# Designing a nanobody against the helical face of uL29

The surface in question is a stretch of helix on the bacterial ribosomal protein uL29. It has a greasy, aromatic middle, acidic residues toward one side and a basic patch toward another. A nanobody covers it with all three of its CDR loops and part of its framework. The structures and binding outcomes here are all computed, not measured, and any of them may be mistaken.

Target, uL29: MYASEIRELSLEEIEQKLEEAYQELFNLRFQTVVSQLRDYNRVNVVKRDIARLKTIAYEKRLQSGE

Starting nanobody: QVQLQESGGGLVQAGGSLRLSCAASGTISSINAMGWYRQAPGKERELVASIFNGRTPNYADSVKGRFTISRDNAKNTVYLQMNSLKPEDTAVYYCAVLNRIDEDELTLKMYWGQGTQVTVSS

The predicted pose of the binder on its target:
């Protein structure tokens, strides 16, 4: 997801997207026990999405808490 | 460091039921998943079921509708209820825990139990 798309979400929607992204990351890791190469690329994409979601959630909390 | 102890395996006739338990001890992160793998003789290990953060289950197609994964949050114990068992379910079943150990780099570490034998006779 692009940062611009994430900024359009509410904090509640960002938390839901975070939950879904963590779930996908963990599912990919469980599957890599028996799979090999494709999951590394998707793993990195999901990790980047999690980082963006966290950063923008933090920014929104600062704006609303101040 | 996480330590896992499986129990509940055994011999059962086809159509029967078993309930596997896996108690986790040690440091479990707030974001984690627990699950079960199985390995039959001469076959590759396969994922059977997992449960994310104690609430979101996922199942292999071969066990959907027959197996149910659940977690006791207070005891850090995961269960696998296996109903309508078939001879094809015969395998060593392994408990696994996947922890996030580094929030910034999202480093995940998997821990394994010793395995418990499930044998389904015709």
């Amino acid at each position: 997801m692009y940062a611009s798309e994430i900024r359009e979400l509410s904090l509640e929607e960002i938390e839901q997207k975070l939950e879904e992204a963590y779930q996908e990351l963990f599912n990919l890791r469980f599957q890599t026990v028996v799979s090999q190469l494709r999951d590394y690329n998707r793993v990195n994409v999901v990790k980047r999405d999690i980082a963006r979601l966290k950063t923008i959630a933090y920014e929104k909390r600062l704006q609303s808490g101040e | 460091q996480v330590q896992l102890q499986e129990s509940g395996g055994g011999l059962v006739q086809a159509g029967g039921s078993l309930r596997l338990s896996c108690a986790a001890s040690g440091t479990i992160s707030s974001i984690n998943a627990m699950g079960w793998y199985r390995q039959a003789p001469g076959k590759e290990r396969e994922l059977v079921a997992s449960i994310f953060n104690g609430r979101t289950p996922n199942y292999a197609d071969s066990v959907k509708g027959r197996f149910t994964i659940s977690r006791d949050n207070a005891k850090n114990t995961v269960y696998l209820q296996m109903n309508s068992l078939k001879p094809e379910d015969t395998a060593v079943y392994y408990c696994a825990v996947l922890n996030r150990i580094d929030e910034d780099e999202l480093t995940l570490k998997m821990y394994w139990g010793q395995g418990t034998q499930v044998t389904v006779s015709s």

Nanobody residues are numbered sequentially along the chain shown, not by an antibody scheme. In the starting model, F26 and F30 of the target form the center. The binder's A33, L47, S50, L98, L108 and M110 all pack on one or both, while Y37 hydrogen-bonds to the backbone of F30. Around this core, F52 covers Y22 and Q23, R55 pairs with the acidic E19, and L106 reaches K47 and I50. Each mutant below is compared with the baseline, meaning the best design so far.

## The CDR2 side chain at position 52

The first mutant carries F52L, in CDR2. This change within the binding region is predicted to disfavor binding to the target. In the baseline, F52 packs on the target's Y22, Q23 and F26. The mutant's model is too uncertain to show what L52 touches. Leucine is greasy but has no aromatic ring, which may matter beside Y22 and F26.

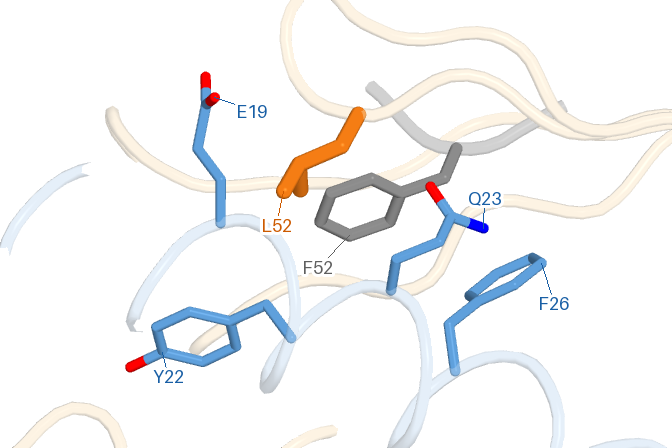
Close-up of F52L near target residues E19, Y22, Q23 and F26, with the old side chain in gray, the new one in orange and the target in blue. Throughout, dashed lines are the polar contacts of just the one model drawn; the text goes by what most predictions agree on, which may be fewer bonds.

Next is F52M, assessed at the same spot, and its computed binding is weaker than that of the baseline. Methionine is long and flexible, yet it also lacks the ring that F52 sets against Y22 and F26. That shared absence is a plausible reason for both results, although this model gives no reliable new contacts either.

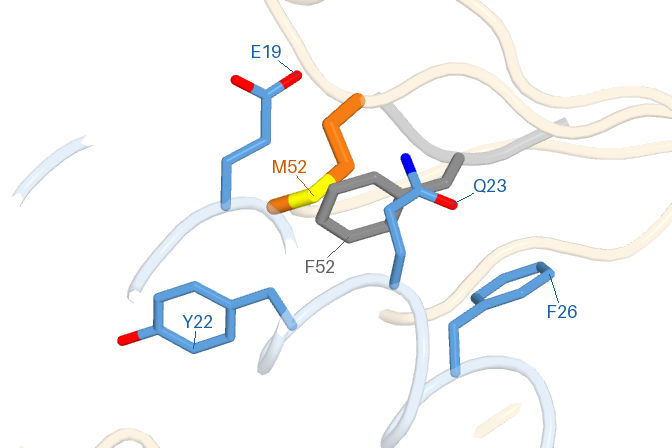
Close-up of F52M near target residues E19, Y22, Q23 and F26.

## CDR3 beside K47 and I50

L106A trims a CDR3 side chain. The mutant's predicted binding is weaker than the baseline's. L106 packs on the target's Y22, K47 and I50; alanine keeps only a stub of that greasy surface, so lost contact area is the likely cause. Where A106 settles cannot be read with confidence.

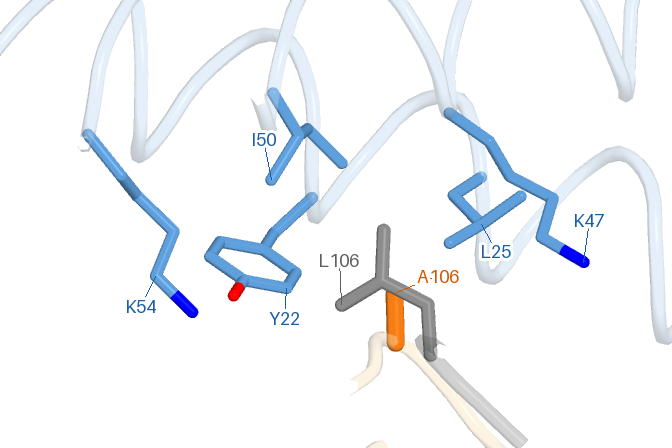
Close-up of L106A near target residues Y22, L25, K47, I50 and K54.

The next mutant combines N32V, A33T and G35R in CDR1 with L106K in CDR3. With these installed, the binder is expected to prove much inferior. Before the change, A33 packs on F26 and F30, L106 covers Y22, K47 and I50, N32 only grazes F26, and G35 has no lasting contact. One likely problem is that K106 brings positive charge toward the target's K47 and K54. The four changes came together, though, and the model yields no trustworthy pose, so the blame can't be divided.

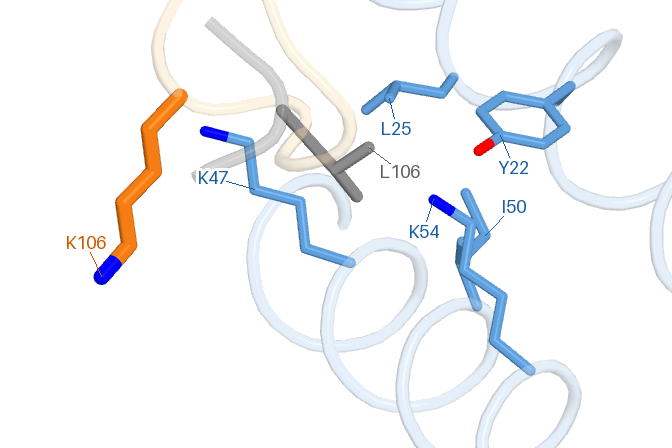
Close-up of L106K, laid onto the earlier design's pose, near target residues Y22, L25, K47, I50 and K54.

Another group joins N58T in CDR2 to A96L, L106I and L108W in CDR3. Together, these changes are predicted to disfavor binding. In the baseline, L108 packs on L25, F26 and R29, L106 holds its place by K47 and I50, N58 brushes N27, and A96 has no stable partner. Tryptophan is much larger than leucine, so W108 may crowd a packed site. That is only a suspicion, since no new contacts can be assigned.

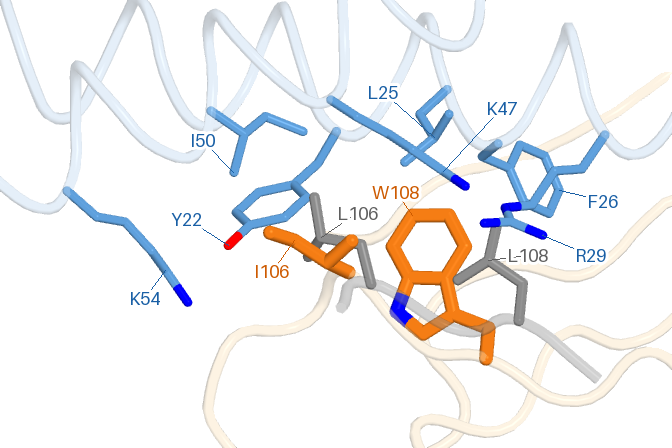
Close-up of L106I and L108W near target residues Y22, L25, F26, R29, K47, I50 and K54.

## CDR1 and its neighbors over Y22 and F26

Here I31E, A33G and G35H change CDR1, and F52Y changes CDR2. This mutant's computed binding is far weaker than the baseline's. I31 and F52 both pack on Y22 and F26, and A33 sits on F26 and F30, while G35 makes no steady contact. Glutamate at 31 replaces a greasy side chain with a negative one, on a surface that already holds the acidic E19, so repulsion is a reasonable guess. F52Y can't be judged from this mixture.

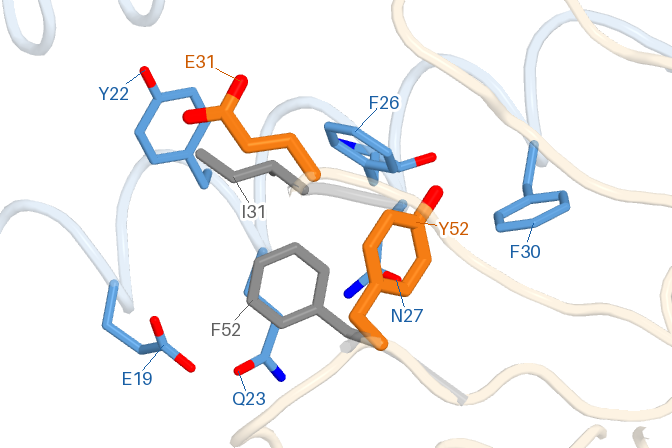
Close-up of F52Y and I31E, laid onto the earlier design's pose, near target residues E19, Y22, Q23, F26, N27 and F30.

N53G and T56I in CDR2 now join L98F and E105M in CDR3. The mutant is expected to bind less well than the baseline. L98 packs on F26, R29 and F30, T56 on Q23, and E105 makes slight contact with K47; N53 has no settled contact. Phenylalanine may be too bulky for the place L98 fills, but the unclear pose leaves all four changes under suspicion.

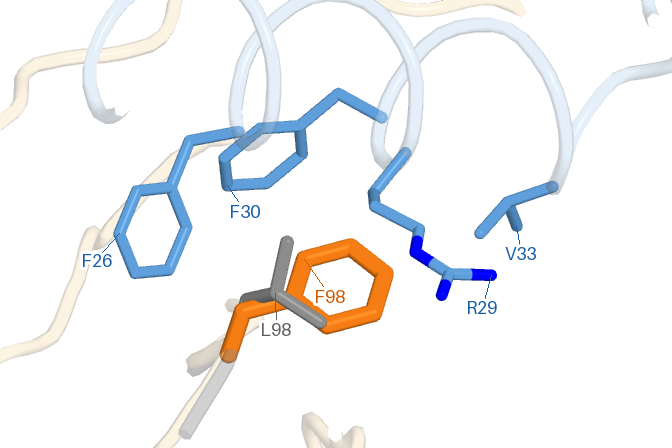
Close-up of L98F near target residues F26, R29, F30 and V33.

The next set is I31L and A33F in CDR1, R55I in CDR2 and T107D in CDR3. With it, the binder is predicted to prove inferior. The clearest loss is at 55, where arginine forms a salt bridge with the target's E19 and isoleucine has no charge to replace it. I31 and A33 pack on the aromatic center, whereas T107 has no steady contact. The separate effects remain unknown.

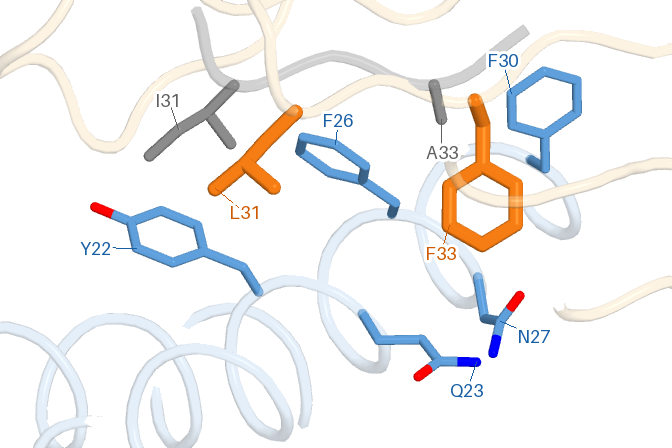
Close-up of A33F and I31L near target residues Y22, Q23, F26, N27 and F30.

N58R stands alone in CDR2. In the binding region, this change is predicted to disfavor binding. N58 makes only slight contact with the target's N27, and arginine is larger and positively charged. The contacts don't explain the result, because the mutant's placement is unresolved.

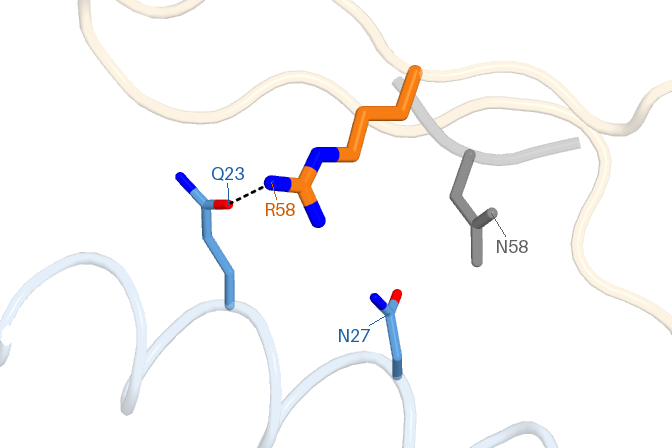
Close-up of N58R near target residues Q23 and N27.

## CDR1 and CDR3 changed together

This mutant has I31K in CDR1 and L98I, R100Q and L106F in CDR3. Its computed binding is stronger than that of the baseline, so all four changes are carried forward. K31 still packs on Y22 and F26, and I98 keeps L98's contacts with F26, R29 and F30. R100 had hydrogen-bonded to Y22 but lay near the like-charged K54; Q100 gives up that bond and only skims Y22 and F26. F106 packs on L25, K47 and I50. Relief of the charge clash may help, but the gain belongs to the group.

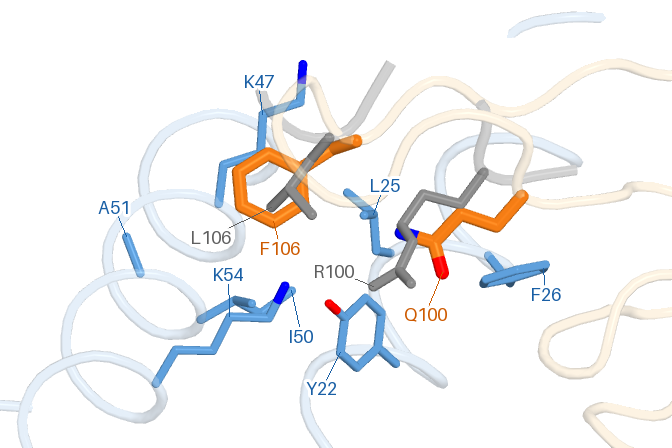
Close-up of L106F and R100Q near target residues Y22, L25, F26, K47, I50, A51 and K54.

## CDR2 along E19 and E20

F52Y returns, this time alone on the new baseline. The mutant's predicted binding is stronger than that baseline's, and Y52 is kept. It retains the packing on E19, Y22, Q23 and F26 and adds a hydrogen bond to E19. In the same model, K31 gains a salt bridge with E19 and R55 packs on E19 and E20, though T56 loses its packing on Q23. Keeping the ring while adding a polar group is the likely advantage.

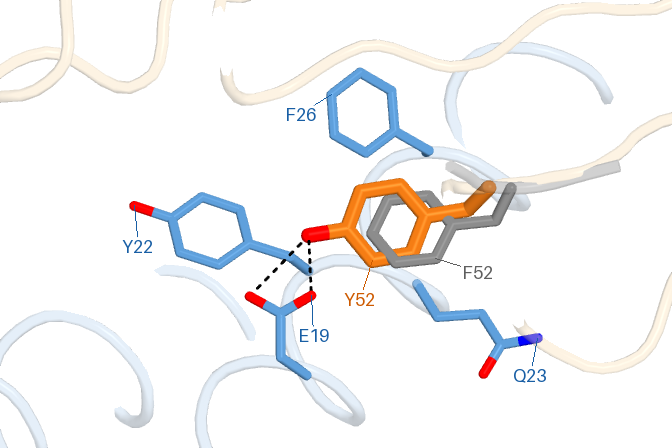
Close-up of F52Y near target residues E19, Y22, Q23 and F26.

R55H tests the neighboring CDR2 position. With it, the binder is predicted to prove about equivalent, so the baseline keeps R55. That arginine packs on E19, E20 and Q23, with a salt bridge to E20 and a hydrogen bond to Q23. H55 instead hydrogen-bonds to E19 and packs on E19 and Q23. The new bond may offset the lost contacts with E20.

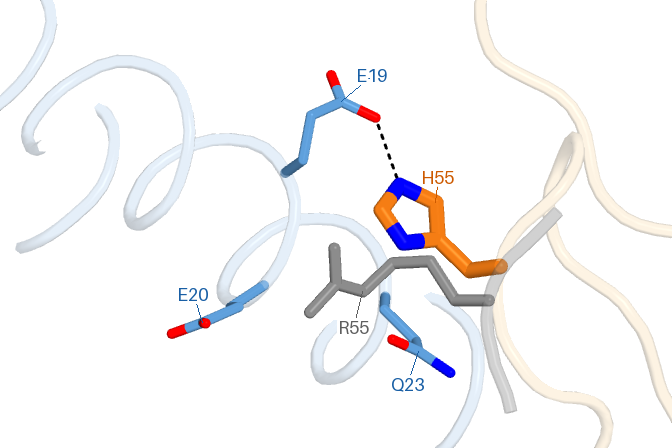
Close-up of R55H near target residues E19, E20 and Q23.

R55K keeps the positive charge at that position. Even so, the change is predicted to disfavor binding to the target. K55 finds no stable contact, so R55's links to E19, E20 and Q23 all disappear. Y52 also loses its packing on E19, and N53 its hydrogen bond there. Charge alone seems insufficient here.

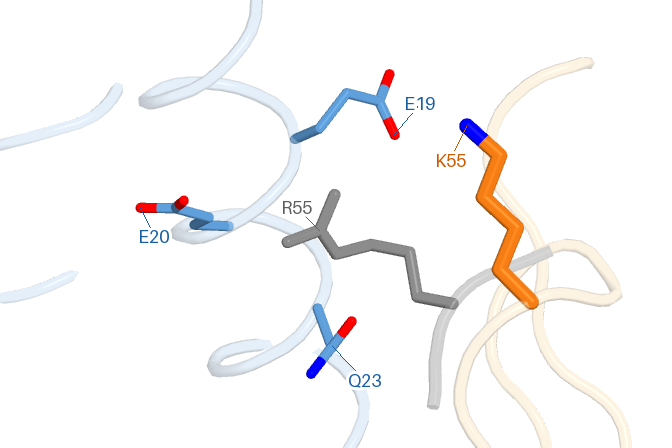
Close-up of R55K near target residues E19, E20 and Q23.

A33S in CDR1 is now combined with S50G, R55K and N58D in CDR2. This mutant's computed binding is far weaker than the baseline's. S33 still packs on F26 and F30, but G50 loses contact with F30, K55 retains only E19, and D58 swaps a hydrogen bond to N27 for a slight touch on Q31. Several bonds to E19 vanish as well, from K31, Y52 and N53. This broad loss of polar contacts fits the outcome, without singling out one change.

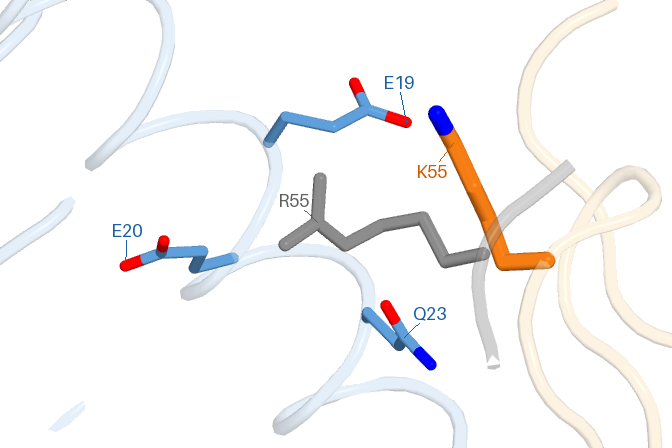
Close-up of R55K from the mutant with four changes, near target residues E19, E20 and Q23.

## CDR3 facing Y22

Q100L changes one CDR3 residue. The mutant is expected to bind better than the baseline, and L100 is carried forward. Q100 only skims Y22 and F26, whereas L100 packs on Y22. E103 also gains a hydrogen bond to Y22 and M110 packs on R29, while E103's packing on K54 is lost. A greasy side chain probably suits the aromatic Y22 better than a polar one with no firm bond.

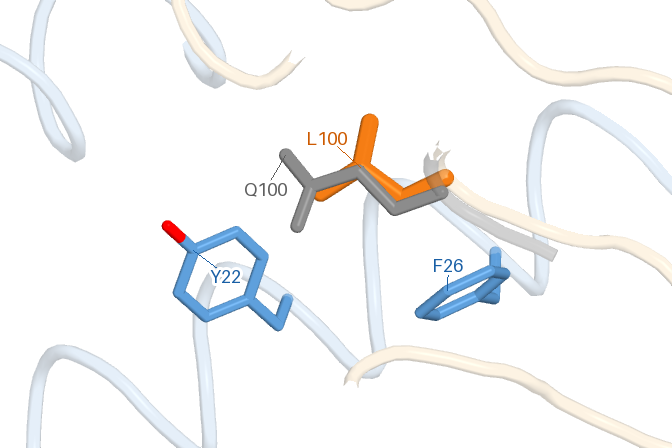
Close-up of Q100L near target residues Y22 and F26.

The next mutant has G35N in CDR1 plus I98W, L100I and F106D in CDR3. With these changes, the binder is predicted to prove much inferior. In the baseline, I98 packs on F26, R29 and F30, L100 on Y22, and F106 on K47 and I50; G35 grazes F30. D106 could attract K47 but gives up the greasy surface facing I50, a possible cost. With no dependable pose, the shares of the four stay unknown.

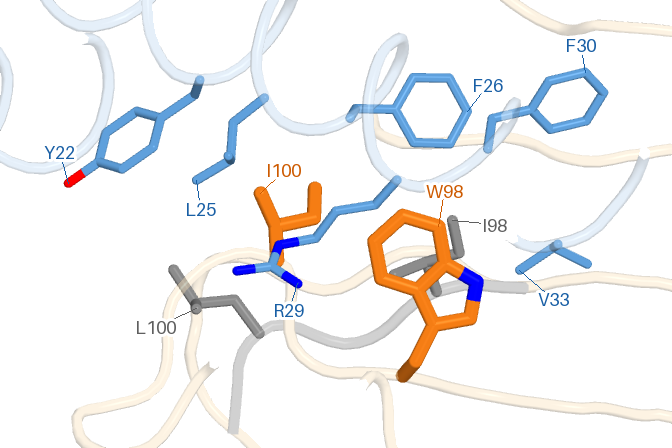
Close-up of I98W and L100I near target residues Y22, L25, F26, R29, F30 and V33.

## CDR1 and CDR2 around F30

G35A adds a single methyl group in CDR1. This small change is predicted to disfavor binding strongly. G35's slight contact with F30 goes, R55 loses its packing on E20 and its hydrogen bond to Q23, and L108 leaves L25. L100 does gain packing on F26. The position may have little room for a side chain, but the contacts only partly account for so large a drop.

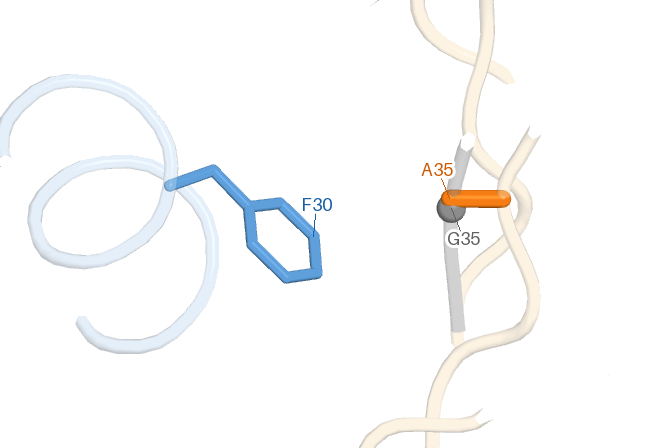
Close-up of G35A near target residue F30.

A33L enlarges a CDR1 side chain. Its computed binding is weaker than that of the baseline, even though L33 packs on F26, N27 and F30, one more neighbor than A33 reaches. L100 and F106 gain packing too, on F26 and L25. Against this, N53 loses its hydrogen bond to E19 and E103 its bond to Y22. The added bulk may be shifting the polar contacts around it.

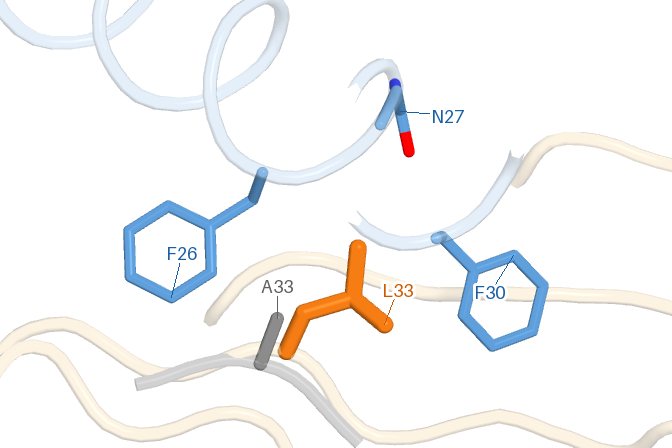
Close-up of A33L near target residues F26, N27 and F30.

S50F puts a large aromatic side chain into CDR2. The mutant's predicted binding is far weaker than the baseline's. F50 packs on N27 as well as F30, yet K31 loses its salt bridge with E19, N53 its hydrogen bond there, and R55 its packing on E20. Again, bulk near F30 may cost more at the acidic side than it earns locally.

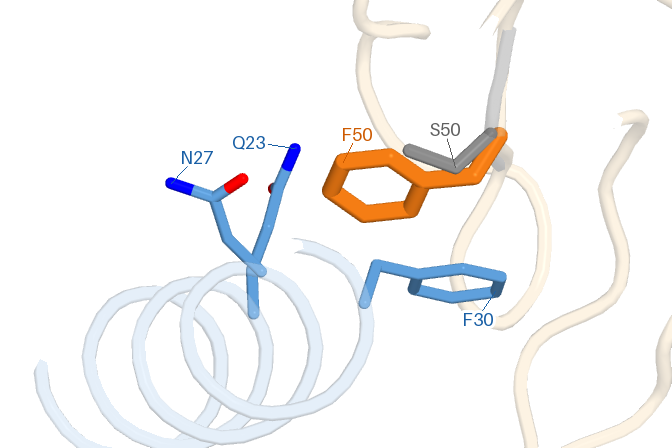
Close-up of S50F near target residues Q23, N27 and F30.

## What this target wants from a binder

The best design is therefore the baseline that gained Q100L. It differs from the start by I31K, F52Y, L98I, R100L and L106F, and its predicted improvement is large, though confidence in the modelled interface is only moderate.

Final nanobody: QVQLQESGGGLVQAGGSLRLSCAASGTISSKNAMGWYRQAPGKERELVASIYNGRTPNYADSVKGRFTISRDNAKNTVYLQMNSLKPEDTAVYYCAVINLIDEDEFTLKMYWGQGTQVTVSS

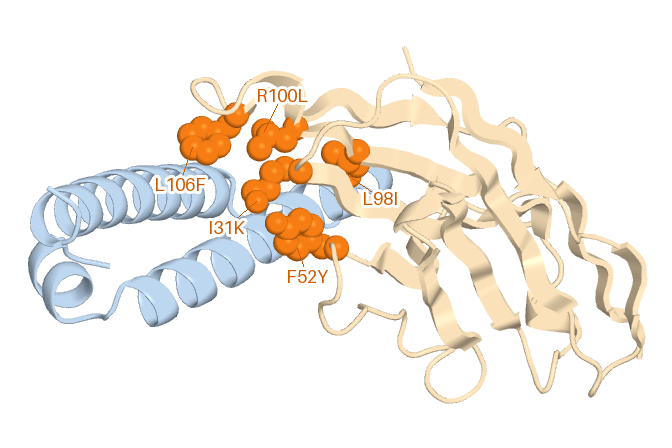
The whole final complex, with the target in pale blue, the binder in pale orange and the side chains that differ from the start as orange spheres.

The predictions favor an aromatic side chain at binder position 52, best as tyrosine, which covers Y22 and F26 and also bonds to E19. Leucine and methionine fall short there. At 55, arginine or histidine suits E19 and Q23, while lysine does worse despite its charge. Lysine at 31 can pair with E19, although it arrived with other changes; glutamate appeared only in a much weaker group.

Around F26 and F30, the predictions favor small residues: alanine at 33, glycine at 35 and serine at 50. Larger side chains at 33 and 50 gain local packing but lose polar contacts elsewhere. In CDR3, leucine at 100 suits Y22, and isoleucine at 98 keeps the packing on F26, R29 and F30. Position 106 favors a sizeable greasy side chain facing K47 and I50: alanine is too small, and phenylalanine belongs to a successful group. Lysine and aspartate there appear only in much weaker groups, so their own effects remain uncertain.

Above all, the predictions advise against adding bulk near F30 and against giving up the bonds to E19. Positive charge close to K54 also looks unwise, though no single change tests that alone.